Engineer: The target is the RNA polymerase alpha subunit from Sphingobacterium.

Target sequence: MTSSDLSLTALNIDADFIKQAKGMGLETLGDIMDIKLPDLRKKKGFNYIWYSALLEILERLGLLEEFERRQL

Starting minibinder: NDDEPNTPGQEASAERIRRIIRRLLKLLDKIQARYPKVASDIKYLKNFLKAALKIPAFKRLYRRFRINVRMLRIVLVQAGEDDEFEKFRRIAQ

Predicted structure:
Amino acid sequence: MTSSDLSLTALNIDADFIKQAKGMGLETLGDIMDIKLPDLRKKKGFNYIWYSALLEILERLGLLEEFERRQL
Amino acid sequence: NDDEPNTPGQEASAERIRRIIRRLLKLLDKIQARYPKVASDIKYLKNFLKAALKIPAFKRLYRRFRINVRMLRIVLVQAGEDDEFEKFRRIAQ
Repeated sequence: MTSSDLSLTALNIDADFIKQAKGMGLETLGDIMDIKLPDLRKKKGFNYIWYSALLEILERLGLLEEFERRQL
Repeated sequence: NDDEPNTPGQEASAERIRRIIRRLLKLLDKIQARYPKVASDIKYLKNFLKAALKIPAFKRLYRRFRINVRMLRIVLVQAGEDDEFEKFRRIAQ
């Protein structure tokens, strides 16, 4: 059972981060891993403070390198 | 704890990172002026780097710096400005 369908609420992460992610239509870790920055940047509520927090969370989860690979 | 007082070695490393950040800010000023498509993104990245300059603790500064470098790479590559990222990469080394 890999984490791609895992709801963000099942992760031990900041509730304000999760609230912003849900406001942008991101419910699961897979939603995050699949979206590219140009599309994400267009969503209401996006800001680089939130995006910086996202990258820190992905690093903690060991997913940052894969996320970057999907972006590039 | 990420807010622990710096050792002397960590303080030296923090100052080196701050110097790199200041050089990156100058490069980002040039990129922002030359490339309107990414100008608003560059403005936010500059503000994030400026805020990082104010972080006294080395562990927190280093984490923010690493994340900012990765974020900038994503922004520039996705905008099709790979040549500008190569300049940035050399400064960050």

Analyst: Every structure and outcome here is a computed prediction, not a laboratory measurement.

Engineer: What does Asp41Glu do in the binder's second helix?

Analyst: It is predicted to be neutral, so the starting design remains the parent. Like aspartate, glutamate forms a salt bridge with target Arg41 and a hydrogen bond to target Tyr48. Some packing is lost here and elsewhere, but either acid seems to serve.

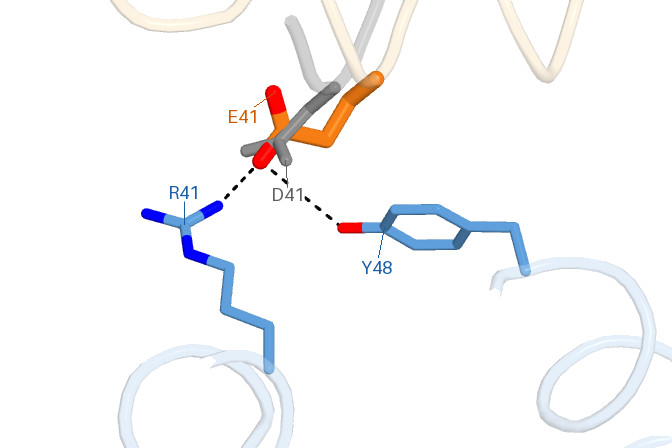
Asp41Glu beside target Arg41 and Tyr48, with the old side chain gray, the new one orange and target residues blue. Dashes in these pictures mark polar contacts in a single prediction; the text follows the consensus of the predictions, so the two can differ.

Engineer: And Ile67Leu with Arg73Leu, in the third helix?

Analyst: That design scores far below the parent. Binder Ile67 rests against target Ser52, Leu55 and Glu56, while Arg73 only grazes target Leu72. The variant cannot be placed reliably, so there are no new contacts to show which swap is responsible.

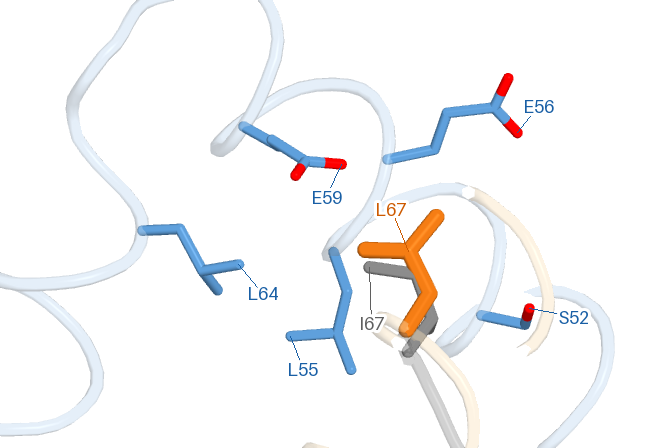
Ile67Leu near target Ser52, Leu55 and Glu56.

Engineer: What about Ile67Ser, paired with Phe48Tyr in the second helix?

Analyst: The pair is predicted to be strongly deleterious, leaving no dependable binding geometry. In the parent, both residues touch target Ser52. Serine removes most of a hydrophobic side chain and tyrosine adds a hydroxyl, so either could disturb that patch.

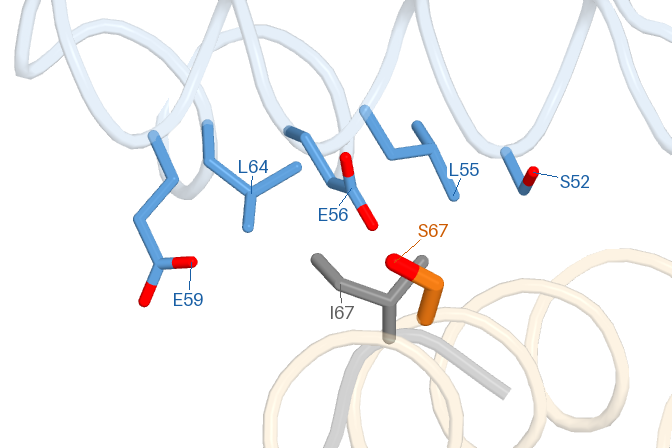
Ile67Ser with target Ser52, Leu55 and Glu56.

Engineer: How do Tyr44Ser in the second helix and Phe88Val in the fourth fare?

Analyst: This design scores far above the parent and replaces it. Ser44 still touches target Tyr48, and binder Leu45 now joins it. Position 88 makes no lasting target contact before or after. A smaller residue at 44 may let the target's ring settle closer, though the swaps' effects cannot be separated.

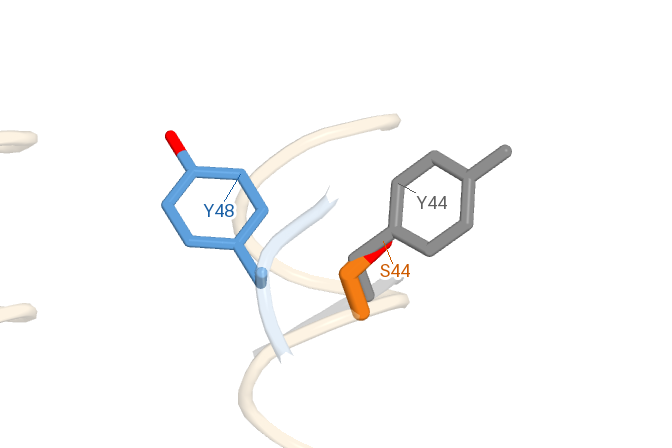
Tyr44Ser next to target Tyr48.

Engineer: What happens with Gln78Asn in the third helix?

Analyst: It is predicted to be beneficial and is carried forward. The shorter amide keeps the contact with target Pro38 and the hydrogen bond to the backbone of target Gln71. Binder Asp41 loses its packing against target Arg41 but keeps the salt bridge. These contacts do not explain the gain.

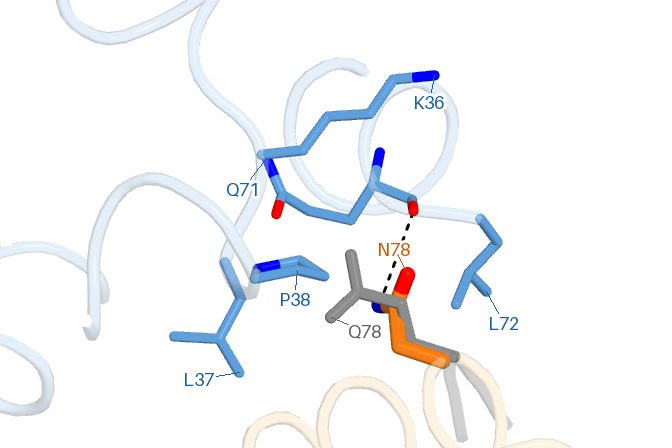
Gln78Asn near target Pro38 and Gln71.

Engineer: Suppose Phe48Tyr comes with Arg66Pro, in the third helix?

Analyst: Expect a much weaker binder. Binder Phe48 lies against target Tyr48, Ile49 and Ser52; tyrosine keeps only Ser52, adding a hydrogen bond to it. Proline removes the salt bridge to target Glu59 and may distort the helix, where binder Arg63 also loses packing against target Glu56.

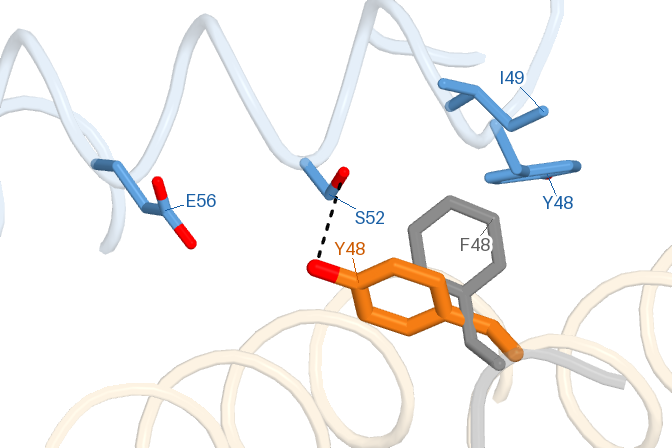
Phe48Tyr among target Tyr48, Ile49 and Ser52.

Engineer: And Asp41Val together with Val77Ile in the third helix?

Analyst: They score far below the parent. Val41 still touches target Tyr48 but can form neither the hydrogen bond to it nor the salt bridge to target Arg41. Ile77 keeps valine's contact with target Leu72, while binder Arg73 and Val75 lose packing. The missing acid is a plausible cause, though not an isolated one.

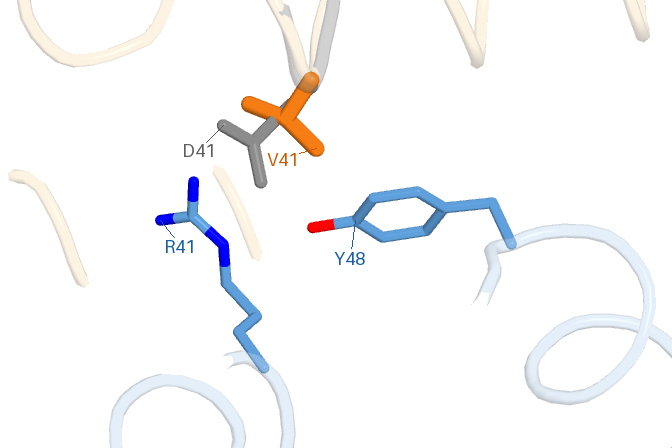
Asp41Val facing target Arg41 and Tyr48.

Engineer: What does Ile74Gln do in the third helix?

Analyst: It is predicted to be highly deleterious. Isoleucine fits against target Leu37, Glu68 and Gln71, whereas glutamine touches and hydrogen-bonds to target Tyr51. Binder Arg73 also loses its salt bridge to target Glu68, and Asn78 its hydrogen bond to the target backbone. The site appears to need hydrophobic packing that a new polar bond cannot replace.

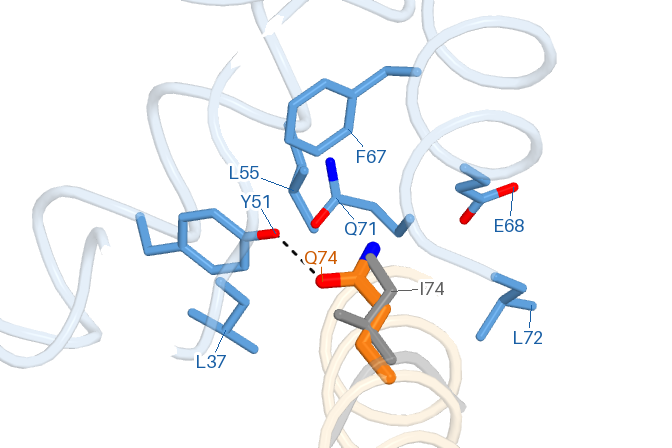
Ile74Gln amid target Leu37, Tyr51, Glu68 and Gln71.

Engineer: How about Asp41Tyr on its own?

Analyst: That is expected to be a much weaker binder. The ring lies against target Arg41 and Tyr48 without aspartate's salt bridge or hydrogen bond. Binder Ile74 gains contacts with target Leu55 and Phe67, but binder Arg63 lets go of target Glu56. Extra packing apparently cannot make up for the lost polar interactions.

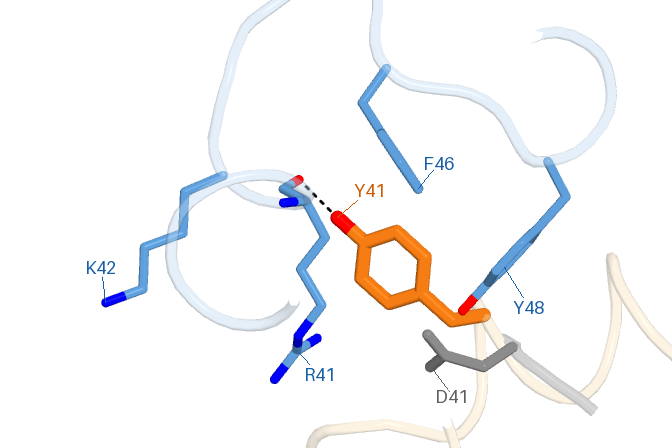
Asp41Tyr alongside target Arg41 and Tyr48.

Engineer: What comes of Arg70Glu with Ile74Thr, both in the third helix?

Analyst: The design scores far below the parent, and its position on the target is uncertain. Binder Arg70 touches target Leu64 and pairs with target Glu68, so reversing its charge probably brings repulsion. Threonine also offers less hydrophobic surface to target Leu37. Either swap could account for the drop.

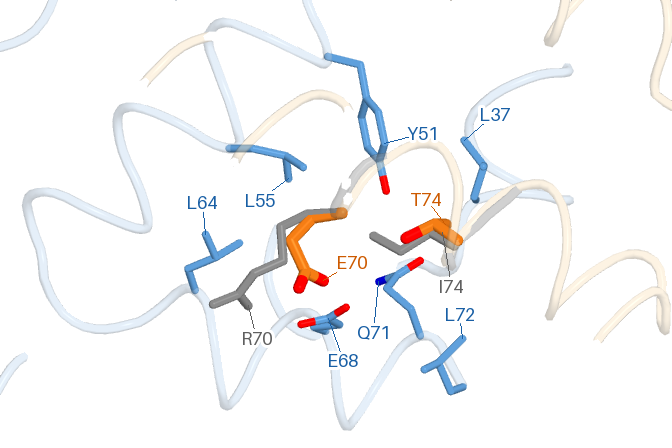
Arg70Glu and Ile74Thr laid onto the parent's pose, near target Leu37, Leu64 and Glu68.

Engineer: And Phe48Leu, with Arg64Ser in the third helix?

Analyst: This is expected to be a stronger binder, and it becomes the parent. Leucine keeps the contact with target Tyr48 and gives up those with Ile49 and Ser52. Binder Arg64 only brushes target Glu56, and serine has no stable contact. Leucine may fit more comfortably, but the contacts do not account for the gain or assign it to one swap.

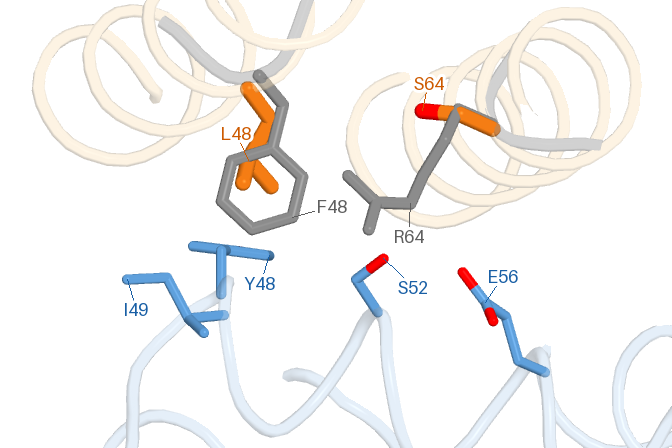
Phe48Leu and Arg64Ser with target Tyr48, Ile49, Ser52 and Glu56.

Engineer: What about Arg34Lys in the first helix, plus Asn78Gln?

Analyst: They score level with the parent, which stays. Neither residue at 34 engages the target steadily, and both amides at 78 reach target Pro38 and the Gln71 backbone. Asparagine's earlier advantage does not show in this combination.

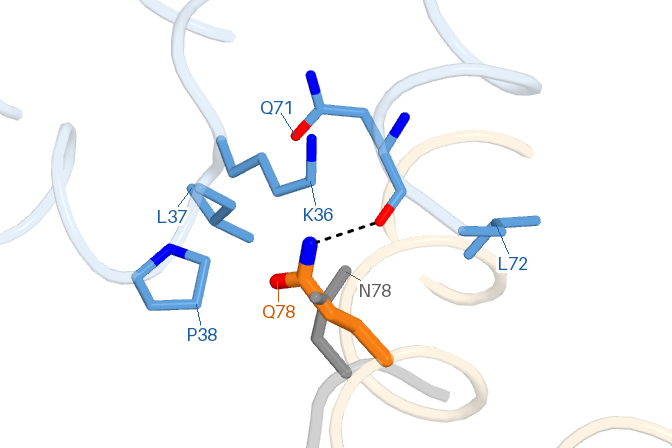
Asn78Gln beside target Pro38 and Gln71.

Engineer: How does Asp41Asn do with Arg63Lys in the third helix?

Analyst: The combination is predicted to be deleterious. Asn41 hydrogen-bonds to target Arg41 and Tyr48 but lacks the charge for a salt bridge. Lys63 still touches target Glu56, without arginine's salt bridge. Losing these charge pairs probably matters, although their shares are unknown.

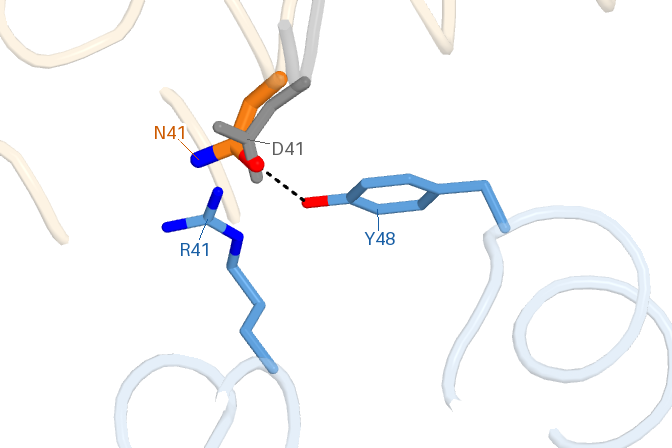
Asp41Asn near target Arg41 and Tyr48.

Engineer: And Arg63His with Arg73Asn?

Analyst: That design scores below the parent. Histidine stays against target Glu56 with no salt bridge, and Asn73 gives up arginine's pairing with target Glu68 and contact with Leu72. Binder Val75 picks up target Leu37, but Asn78 loses its bond to the target backbone. Again, charge pairing seems to count.

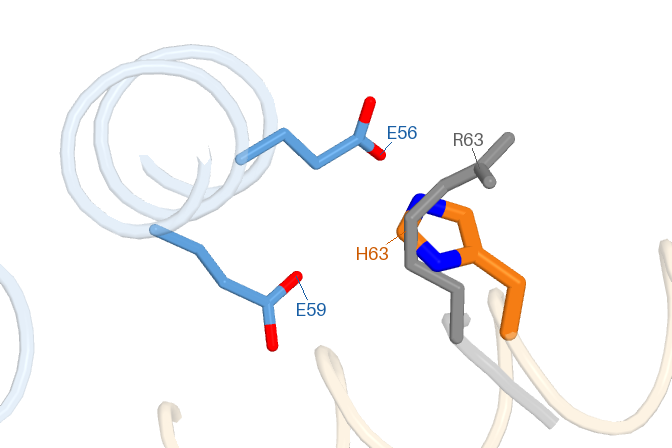
Arg63His next to target Glu56 and Glu59.

Engineer: What do Arg66Val and Met71Arg do in the third helix?

Analyst: They are expected to give a far weaker binder, with no trustworthy placement. Valine cannot replace arginine's salt bridge to target Glu59. Binder Met71 nestles against target Tyr51 and Ser52, where a charged side chain may be hard to accommodate. Neither swap is tested alone.

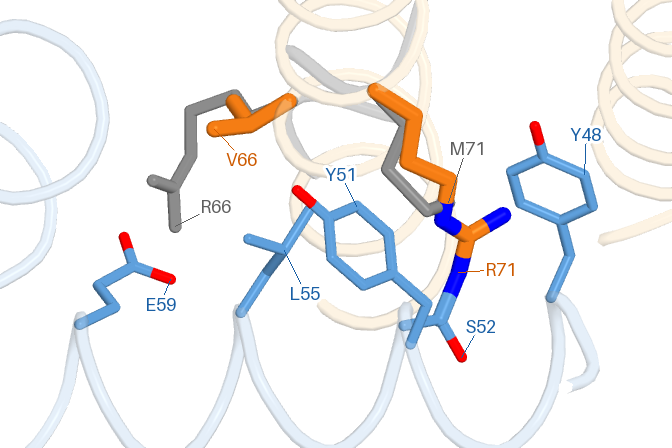
Arg66Val and Met71Arg with target Tyr51, Ser52 and Glu59.

Engineer: And Ser44Ala, in the second helix?

Analyst: It is predicted to be neutral, so serine stays. Both side chains touch target Tyr48, suggesting that the hydroxyl is dispensable and either small residue will do.

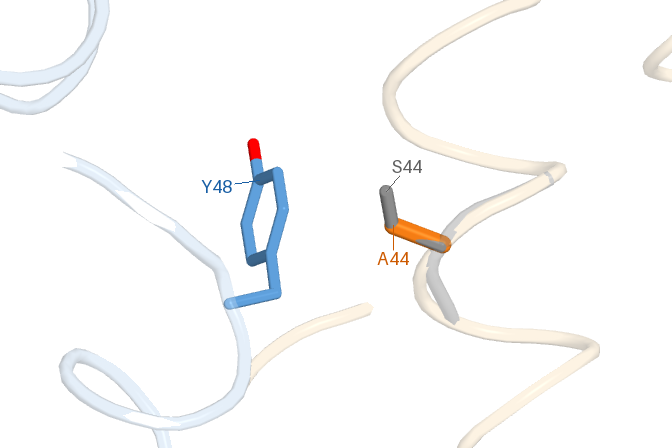
Ser44Ala beside target Tyr48.

Engineer: Which design ranks highest overall?

Analyst: The one carrying Tyr44Ser, Phe48Leu, Arg64Ser, Gln78Asn and Phe88Val. It scores far above the start, with a confidently predicted interface.

Its sequence: NDDEPNTPGQEASAERIRRIIRRLLKLLDKIQARYPKVASDIKSLKNLLKAALKIPAFKRLYRSFRINVRMLRIVLVNAGEDDEFEKVRRIAQ

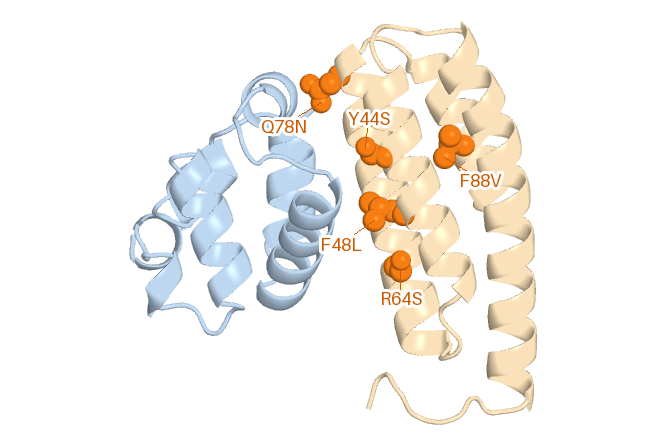
The final complex, with the target pale blue, the binder pale orange and side chains that differ from the start as orange spheres.

Engineer: What does this target want from a binder?

Analyst: On the binder's second helix, the predictions favor an acid at 41 that engages target Arg41 and Tyr48. Around that tyrosine, they favor a small residue at 44 and leucines at 45 and 48, though the gains at 44 and 48 come from paired swaps.

On the third helix, they favor keeping hydrophobic Ile67, Met71 and Ile74, with the clearest evidence at 74. Val75 and Val77 extend that surface, and an amide at 78 reaches the backbone of target Gln71. Binder arginines at 63, 66, 70 and 73 complement the target's acidic Glu56, Glu59 and Glu68.

The predictions argue against losing the acid at 41 or making 74 polar. Less directly, paired swaps warn against replacing those arginines, changing Ile67, or introducing tyrosine at 48, proline at 66 or arginine at 71.